# Editing an antibody Fv against a Marivita halobacterial output domain

The starting design is an antibody Fv that sits across a strand and a neighbouring helix of its target, a halobacterial output domain-containing protein from Marivita.

Target sequence, possibly a single domain: MSECARTPVETSRCVIEAILRDLSDTYTGLDGGGIASITQDATWKYTVAIAREERLDLITYTVVLHDDGMVEITDRAKSTKSY

Starting Fv: VH: EVQLQQSGAELVKPGASVKLSCTASGFTIIDDIIHWVKQRPEQGLEWIGRIDARDGDTKYDPKFQGKATITADTSSNTAYLQLSSLTSEDTAVYYCARLGKRNYWGQGTTLTVSS VL: DIVLTQSQKFMSTSVGDRVSVTCKASQNIERYLAWYQQKPGQSPKALIYSARYRTSGVPDRFTGSGSGTDFTLTISNVQSEDLAEYFCQQDDEYPYTFGGGTKLEIK

Backbone model:
């Protein structure tokens, strides 16, 4: 069980760690350049750009910090742009 | 205990509009994304769209753009699906749901569009 | 749109058996696939999210596997209450889409 302190920097750290864990479970191949950017689009909404060999995957994450200090990804969707 | 309680069955005429409701208990709708799904026996399950009640952000399947409008009222902890210009193709069971890890589906609302 | 194909519309089995329900995606969806159970007259119930994780309260006999385009829901030690229709659903890209379903019958 991990808890996340509710200071702005610690909350951001916990959110980014949850997103990185989701990506690590998913993107295990050797192709591409990895994470190109992480952008906060709005409160609790982040877009990650993943560089792939012939494309850029834009993955939008929606997150919530629960009262018990746990971060959860509540929505996720990918879109793809060709280079 | 989490619940999504949906409004009762509707019988409506073609051309009308209807607004279906989905009230959450055991959680607040700002803590999750509410999705709407249509089910017909021959066409199966179709995702309509979803709303983030924290900021009102919506996403729709293009097939339902212009047909469906998803809204939320945080003070009543309720999400809504409005369907316009009803035709027989809109006859279906409609579900509201949380998807993913915290998955939970409402009981469904049967909509019948009949002349 | 991402098309999910469940090639077997019906499957028949007996209590105690092991069955596998398959789902093929029209493109690589990584691991972003869920499995649902729908019993007659009921709303869908999630069994598996992210291809391999059981949702809370789902018995160990339900397991999910696969990634990319080919996915499998395996039901070990089938029970009479497993009589249901099983759907896959992808949450990789909008619009989210569902498979056509596989009805499991228990002899």
């Amino acid at each position: 069980m991990s808890e996340c302190a509710r200071t702005p920097v610690e909350t951001s750290r916990c959110v980014i760690e949850a997103i990185l864990r989701d990506l690590s479970d998913t993107y295990t191949g050797l192709d591409g350049g990895g994470i190109a950017s992480i952008t906060q689009d709005a409160t609790w909404k982040y877009t990650v750009a993943i560089a792939r060999e012939e494309r850029l995957d834009l993955i939008t994450y929606t997150v919530v910090l629960h009262d018990d200090g746990m971060v959860e990804i509540t929505d996720r969707a990918k879109s793809t742009k060709s280079y | 205990e989490v619940q999504l309680q949906q409004s009762g069955a509707e019988l409506v005429k073609p051309g009308a509009s209807v607004k279906l409701s989905c009230t959450a208990s055991g959680f607040t709708i700002i803590d999750d994304i509410i999705h709407w799904v249509k089910q017909r026996p021959e066409q199966g399950l179709e995702w309509i769209g979803r709303i983030d009640a924290r900021d009102g952000d919506t996403k729709y399947d293009p097939k339902f753009q212009g047909k469906a409008t998803i809204t939320a009222d945080t003070s009543s902890n309720t999400a809504y699906l409005q369907l316009s210009s009803l035709t027989s193709e809109d006859t279906a069971v409609y579900y509201c749901a949380r998807l993913g890890k915290r998955n939970y589906w409402g009981q469904g609302t049967t909509l019948t569009v009949s002349s | 749109d991402i098309v999910l194909t469940q090639s077997q519309k019906f499957m028949s089995t007996s209590v105690g058996d092991r069955v596998s329900v398959t789902c093929k995606a029209s493109q690589n969806i990584e691991r972003y696939l869920a499995w649902y159970q729908q019993k007659p007259g009921q709303s869908p119930k999630a069994l598996i999210y992210s291809a391999r994780y059981r949702t809370s309260g789902v018995p160990d006999r339900f397991t999910g596997s696969g990634s990319g385009t080919d996915f499998t829901l395996t039901i070990s030690n089938v029970q009479s209450e497993d009589l249901a229709e099983y759907f896959c659903q992808q949450d990789d890209e909008y619009p989210y889409t569902f498979g056509g379903g596989t009805k499991l019958e228990i002899k």

Numbering is sequential along each chain, with no antibody scheme applied. Binder residues carry HC (heavy chain) or LC (light chain), and unprefixed residues are the target's. Every structure and binding change here is a model's prediction, and none is an experimental observation.

In CDR-H2, HC D52, HC D55 and HC D57 surround K45, while HC R50 pairs with D75. CDR-H3 reaches E72 through HC R102. CDR-L3 follows the strand from D75 to K78, and CDR-L1 meets the helix around T26. Each mutant is made from, and compared with, the best design so far: the incumbent.

## LC D92L

LC D92L is predicted to be strongly deleterious. The aspartate forms salt bridges with R76 and K78, alongside backbone hydrogen bonds, whereas the mutant has no reliable binding pose. Leucine probably leaves this positive patch without a charge partner.

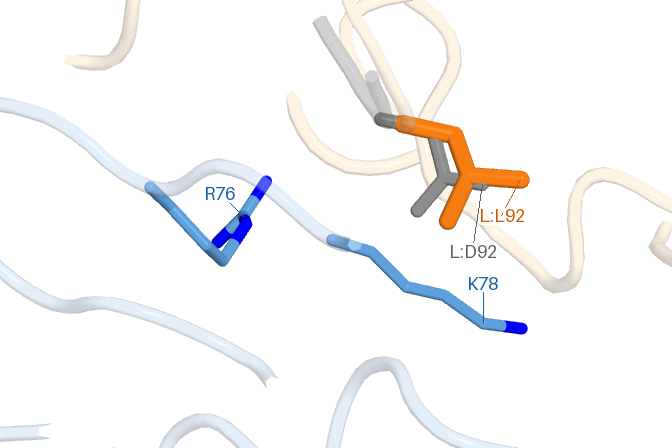
LC D92L beside R76 and K78, with the old side chain gray, the new one orange and target residues blue. These views use one predicted model apiece and draw its polar contacts as dashes; the text goes by what most predictions agree on, which may be fewer bonds.

## HC D55W

HC D55W comes out far behind in the prediction. The aspartate pairs with K45, and with tryptophan the model cannot place the Fv confidently. Lost charge, added bulk or both could be responsible.

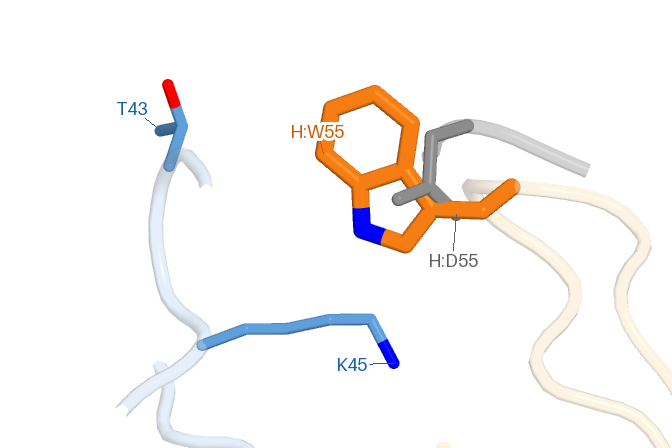
HC D55W with T43 and K45.

## HC D52W, HC D57N and LC Y32F

Together, HC D52W, HC D57N and LC Y32F are predicted to be highly deleterious. The HC edits remove carboxylates that pair with K45. The LC edit removes the hydroxyl from a tyrosine that hydrogen-bonds to D22, T26 and R76. No dependable pose emerges, and the blame cannot be divided.

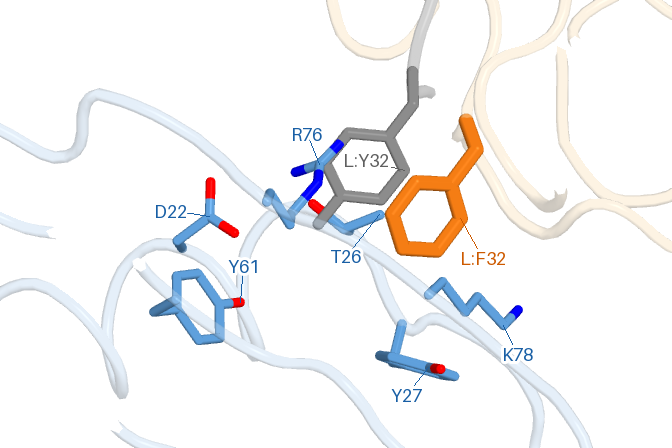
LC Y32F among D22, T26, Y27, Y61, R76 and K78.

## LC R31S

LC R31S is predicted to be neutral. Arginine's salt bridge to D22 and packing on D25 disappear, but serine lies against T26 with a backbone hydrogen bond, and LC E30 gains hydrogen bonds to T28. These changes may cancel out. The incumbent keeps its arginine.

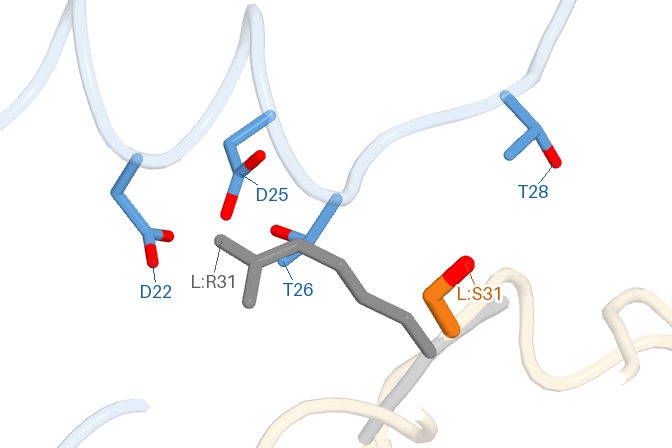
LC R31S near D22, D25, T26 and T28.

## HC D31N and HC G100L

The pair HC D31N and HC G100L comes out ahead in the prediction. Asparagine packs against V64, which the aspartate only grazes. Leucine rests on T74 and D75, where glycine has no lasting contact. Filling that space and removing a charge beside a hydrophobic valine could both help, though neither is tested alone. This mutant becomes the incumbent.

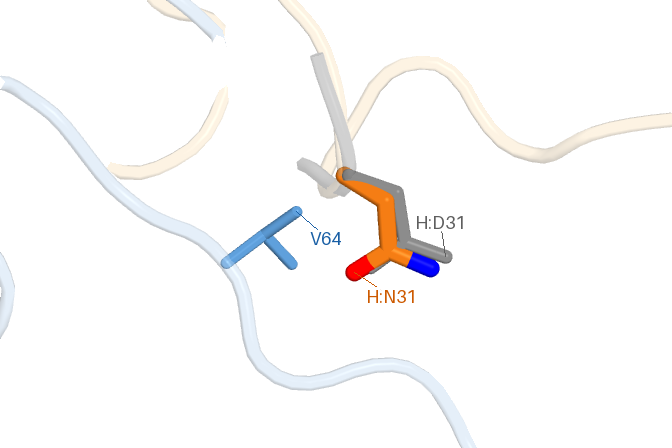
HC D31N next to V64.

## LC Y94F

LC Y94F is predicted to be deleterious. The ring still lies on A77, but the hydrogen bond to D75 goes with the hydroxyl. In this setting the target's carboxylate seems to need that donor, so tyrosine stays.

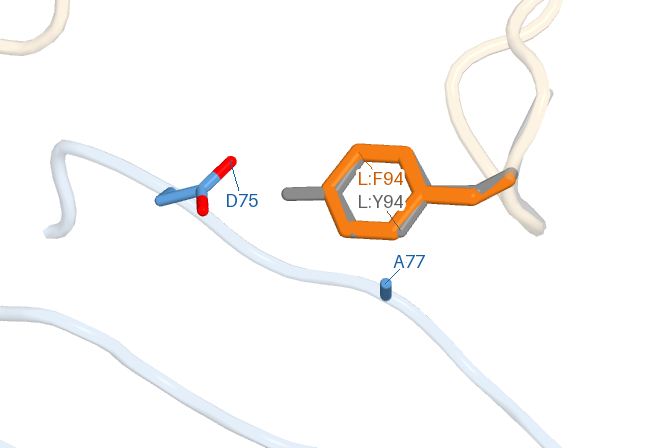
LC Y94F with D75 and A77.

## HC D52W, HC L100I and LC E30Q

The prediction puts the combination of HC D52W, HC L100I and LC E30Q behind the incumbent. Tryptophan trades the K45 salt bridge for packing on W44, K45 and T62. Isoleucine keeps D75 but loses T74. Glutamine gives up the R52 salt bridge and hydrogen-bonds to K78. The new contacts apparently fail to cover the losses, although the retained pose shows that HC W52 can be accommodated.

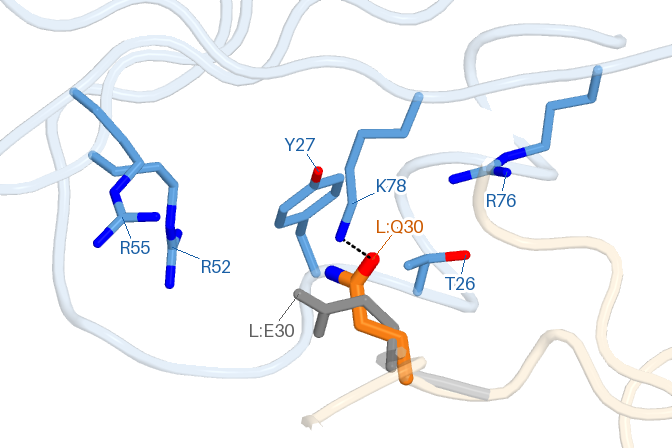
LC E30Q among T26, Y27, R52, R55, R76 and K78.

## HC I33A, HC D52N and LC Y53L

Combining HC I33A, HC D52N and LC Y53L is predicted to be beneficial. Alanine keeps D75 but no longer reaches T74, which now takes a backbone hydrogen bond from HC N31 and packs against HC D32. HC N52 turns from K45 to hydrogen-bond with D75, something an amide does far more readily than a carboxylate. LC L53 settles on D25, which the tyrosine hardly meets.

The smaller alanine may let CDR-H1 approach the strand more closely, but the credit is shared. All three edits enter the incumbent, even though HC D57 also loses its K45 salt bridge.

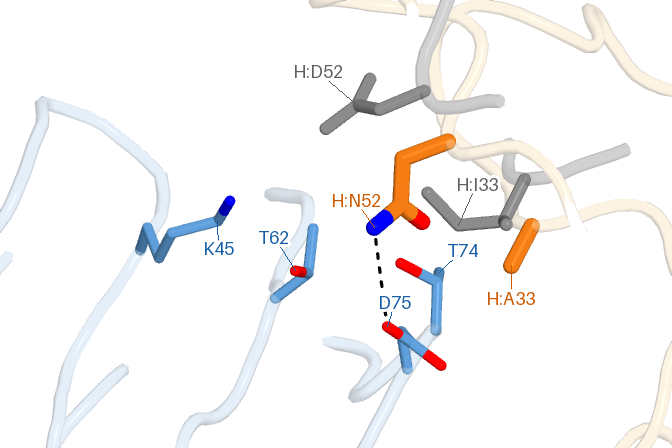
HC I33A and HC D52N with K45, T62, T74 and D75.

## HC D57E, LC E30G and LC Y96I

The mutant carrying HC D57E, LC E30G and LC Y96I comes out behind in the prediction. The longer HC E57 regains a salt bridge to K45. However, LC E30 in the incumbent now pairs with R52, R55 and K78 and lies along Y27 and T28, and glycine keeps none of this. Isoleucine loses the tyrosine's hydrogen bond to the R76 backbone. The LC losses plausibly outweigh the HC gain.

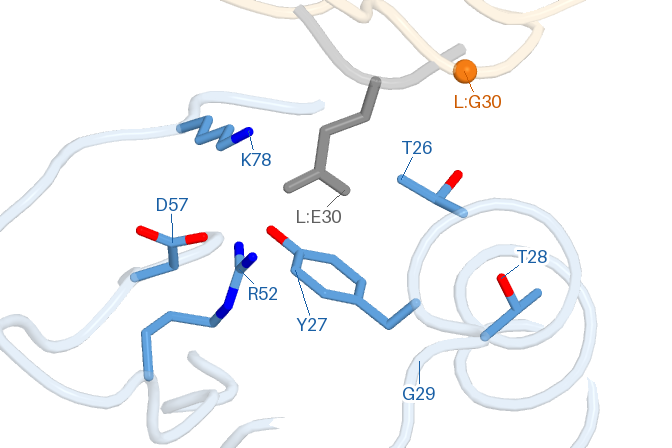
LC E30G near T26, Y27, T28, G29, R52, D57 and K78.

## LC Y96F

LC Y96F leaves predicted binding essentially unchanged. Phenylalanine drops the hydrogen bond to the R76 backbone and only brushes that residue, while LC D92 gains a backbone hydrogen bond to K78. The hydroxyl looks dispensable here, but with no gain the edit is not kept.

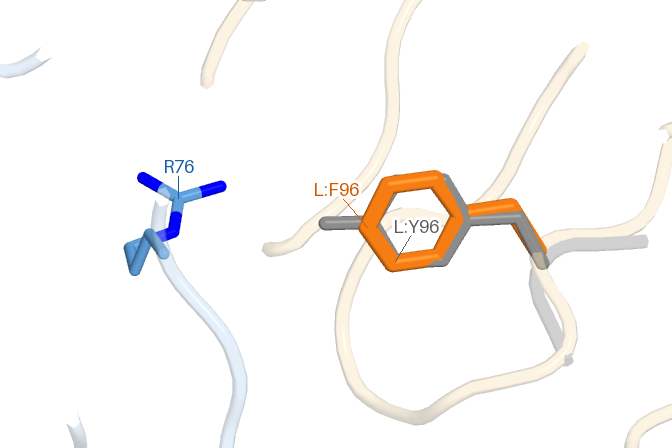
LC Y96F beside R76.

## HC N31M and HC R54L

HC N31M with HC R54L is neutral in the prediction. Methionine preserves the V64 packing and the T74 hydrogen bond, which uses the binder's backbone and needs no particular side chain. Leucine rests on W44 as arginine does. Both positions appear tolerant, and the incumbent stands.

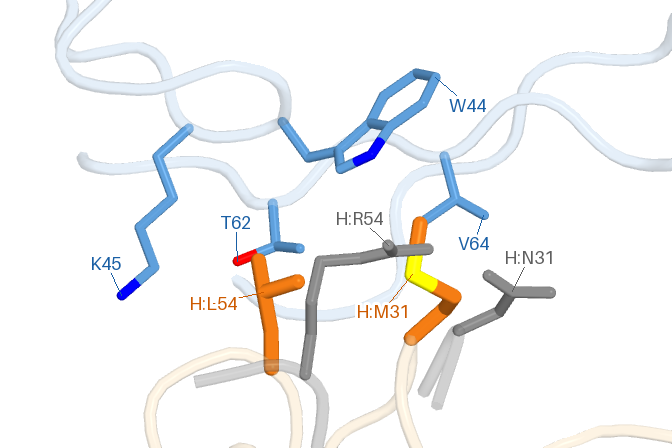
HC N31M and HC R54L with W44, K45, T62 and V64.

## HC L100Y and LC E30K

Pairing HC L100Y with LC E30K is predicted to be deleterious. Tyrosine leaves D75, packs on I73 and R76, and hydrogen-bonds to D22. Lysine replaces glutamate's salt bridges with a positive charge close to R52 and K78. Repulsion is a likely contributor, though lost packing by HC D32, LC S50 and LC L53 may also matter.

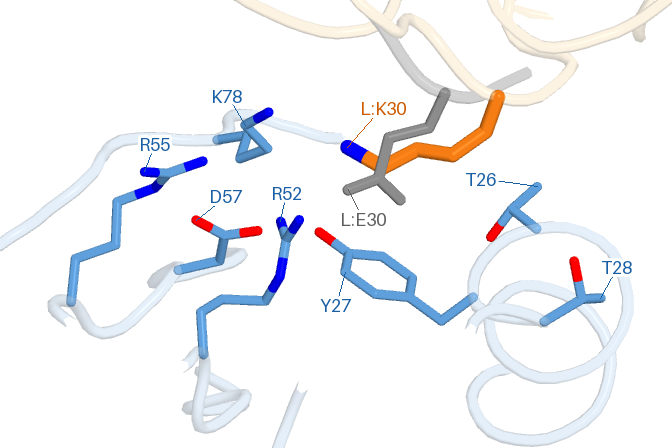
LC E30K among T26, Y27, T28, R52, R55, D57 and K78.

## LC Y94F in the current incumbent

This time LC Y94F comes out ahead in the prediction and is carried forward. As before, the ring keeps A77 and loses the D75 hydrogen bond, while HC N52 now gains one to T62. The background has changed: HC N52 also donates to D75, which may make the hydroxyl redundant. That would account for tolerance better than improvement, so the contacts only partly explain the reversal.

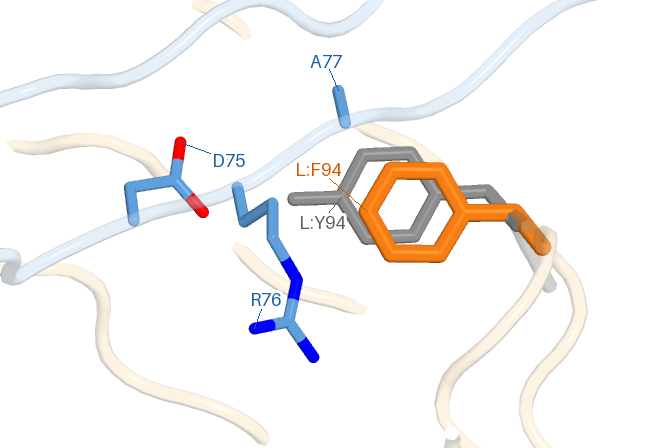
LC Y94F with D75, R76 and A77.

## HC R50Y, LC S50H and LC E93Q

HC R50Y, LC S50H and LC E93Q together fall far behind in the prediction, with no trustworthy pose. In the incumbent, the arginine pairs with D75, the serine hydrogen-bonds to T26 and the glutamate scarcely reaches K78. Uncompensated charge at D75 or crowding at T26 could explain this, but neither is isolated.

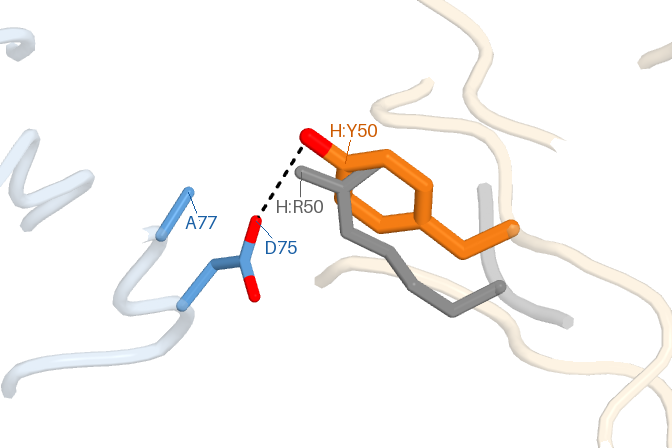
HC R50Y near D75 and A77.

## HC A33V

HC A33V is predicted to be strongly deleterious. Valine packs on D75 as alanine does, but HC N31 loses its backbone hydrogen bond to T74. That bond is also absent with the original isoleucine, suggesting that a branched side chain holds the loop off the strand. The size of the penalty is not obvious from the contacts.

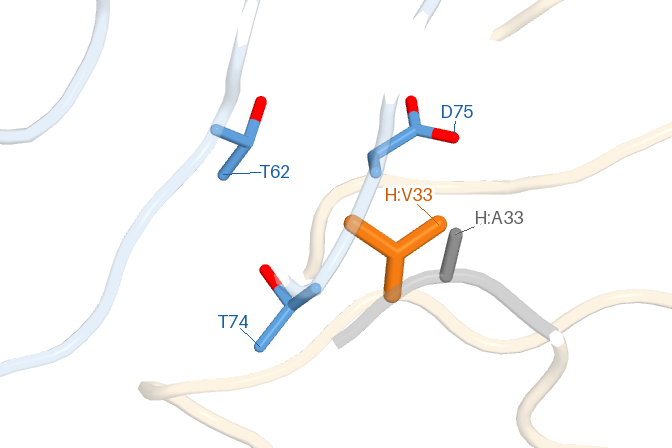
HC A33V with T62, T74 and D75.

## HC L100F and LC E30D

The prediction is neutral for HC L100F plus LC E30D. Phenylalanine adds T74 to leucine's contacts with D75 and R76. The shorter aspartate stays on Y27 and T28 but loses the salt bridges to R52 and R55. Either the edits offset each other or both matter little, and neither is kept.

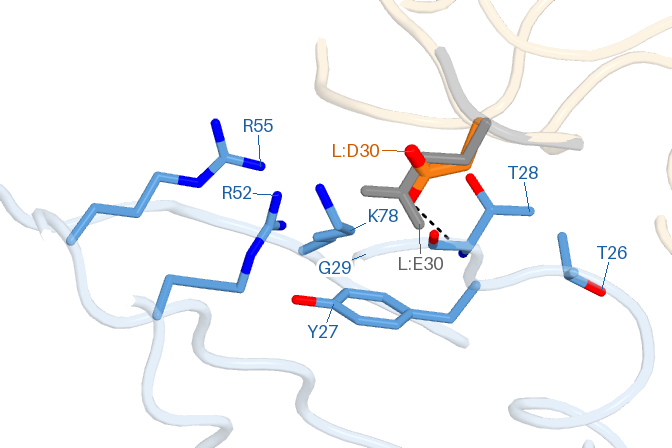
LC E30D among T26, Y27, T28, G29, R52, R55 and K78.

## The final design and what the target wants

The best design carries HC D31N, HC I33A, HC D52N, HC G100L, LC Y53L and LC Y94F. It comes out far ahead of the start in the prediction, with a confidently modelled interface.

Final Fv: VH: EVQLQQSGAELVKPGASVKLSCTASGFTIINDAIHWVKQRPEQGLEWIGRINARDGDTKYDPKFQGKATITADTSSNTAYLQLSSLTSEDTAVYYCARLLKRNYWGQGTTLTVSS VL: DIVLTQSQKFMSTSVGDRVSVTCKASQNIERYLAWYQQKPGQSPKALIYSARLRTSGVPDRFTGSGSGTDFTLTISNVQSEDLAEYFCQQDDEFPYTFGGGTKLEIK

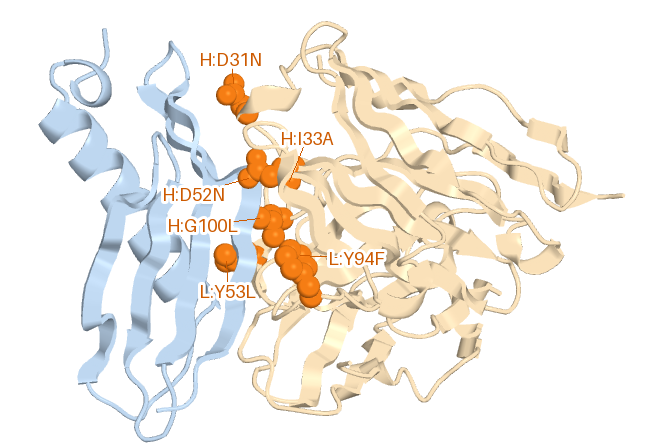
The final complex, with the target pale blue, the binder pale orange and side chains that differ from the start as orange spheres.

The predictions favor a close fit along the strand from T74 to K78, with its charges matched. The clearest preferences are a small alanine at HC 33 and aspartates at LC 92, facing K78, and HC 55, facing K45. The modelled interface also has HC R50 and HC N52 on D75, LC D91 on R76 and HC R102 on E72, though none is tested alone.

Combined edits point toward leucine or phenylalanine at HC 100 and an acidic side chain at LC 30. LC Y32, LC S50 and LC L53 cover the helix, while LC 31, HC 31 and HC 54 appear flexible in what they accept. At LC 94, phenylalanine is favored over tyrosine only in the later background, where HC N52 also serves D75.

The predictions argue against branching at HC 33, large hydrophobic replacements for LC D92 or HC D55 and, less certainly, a positive charge at LC 30.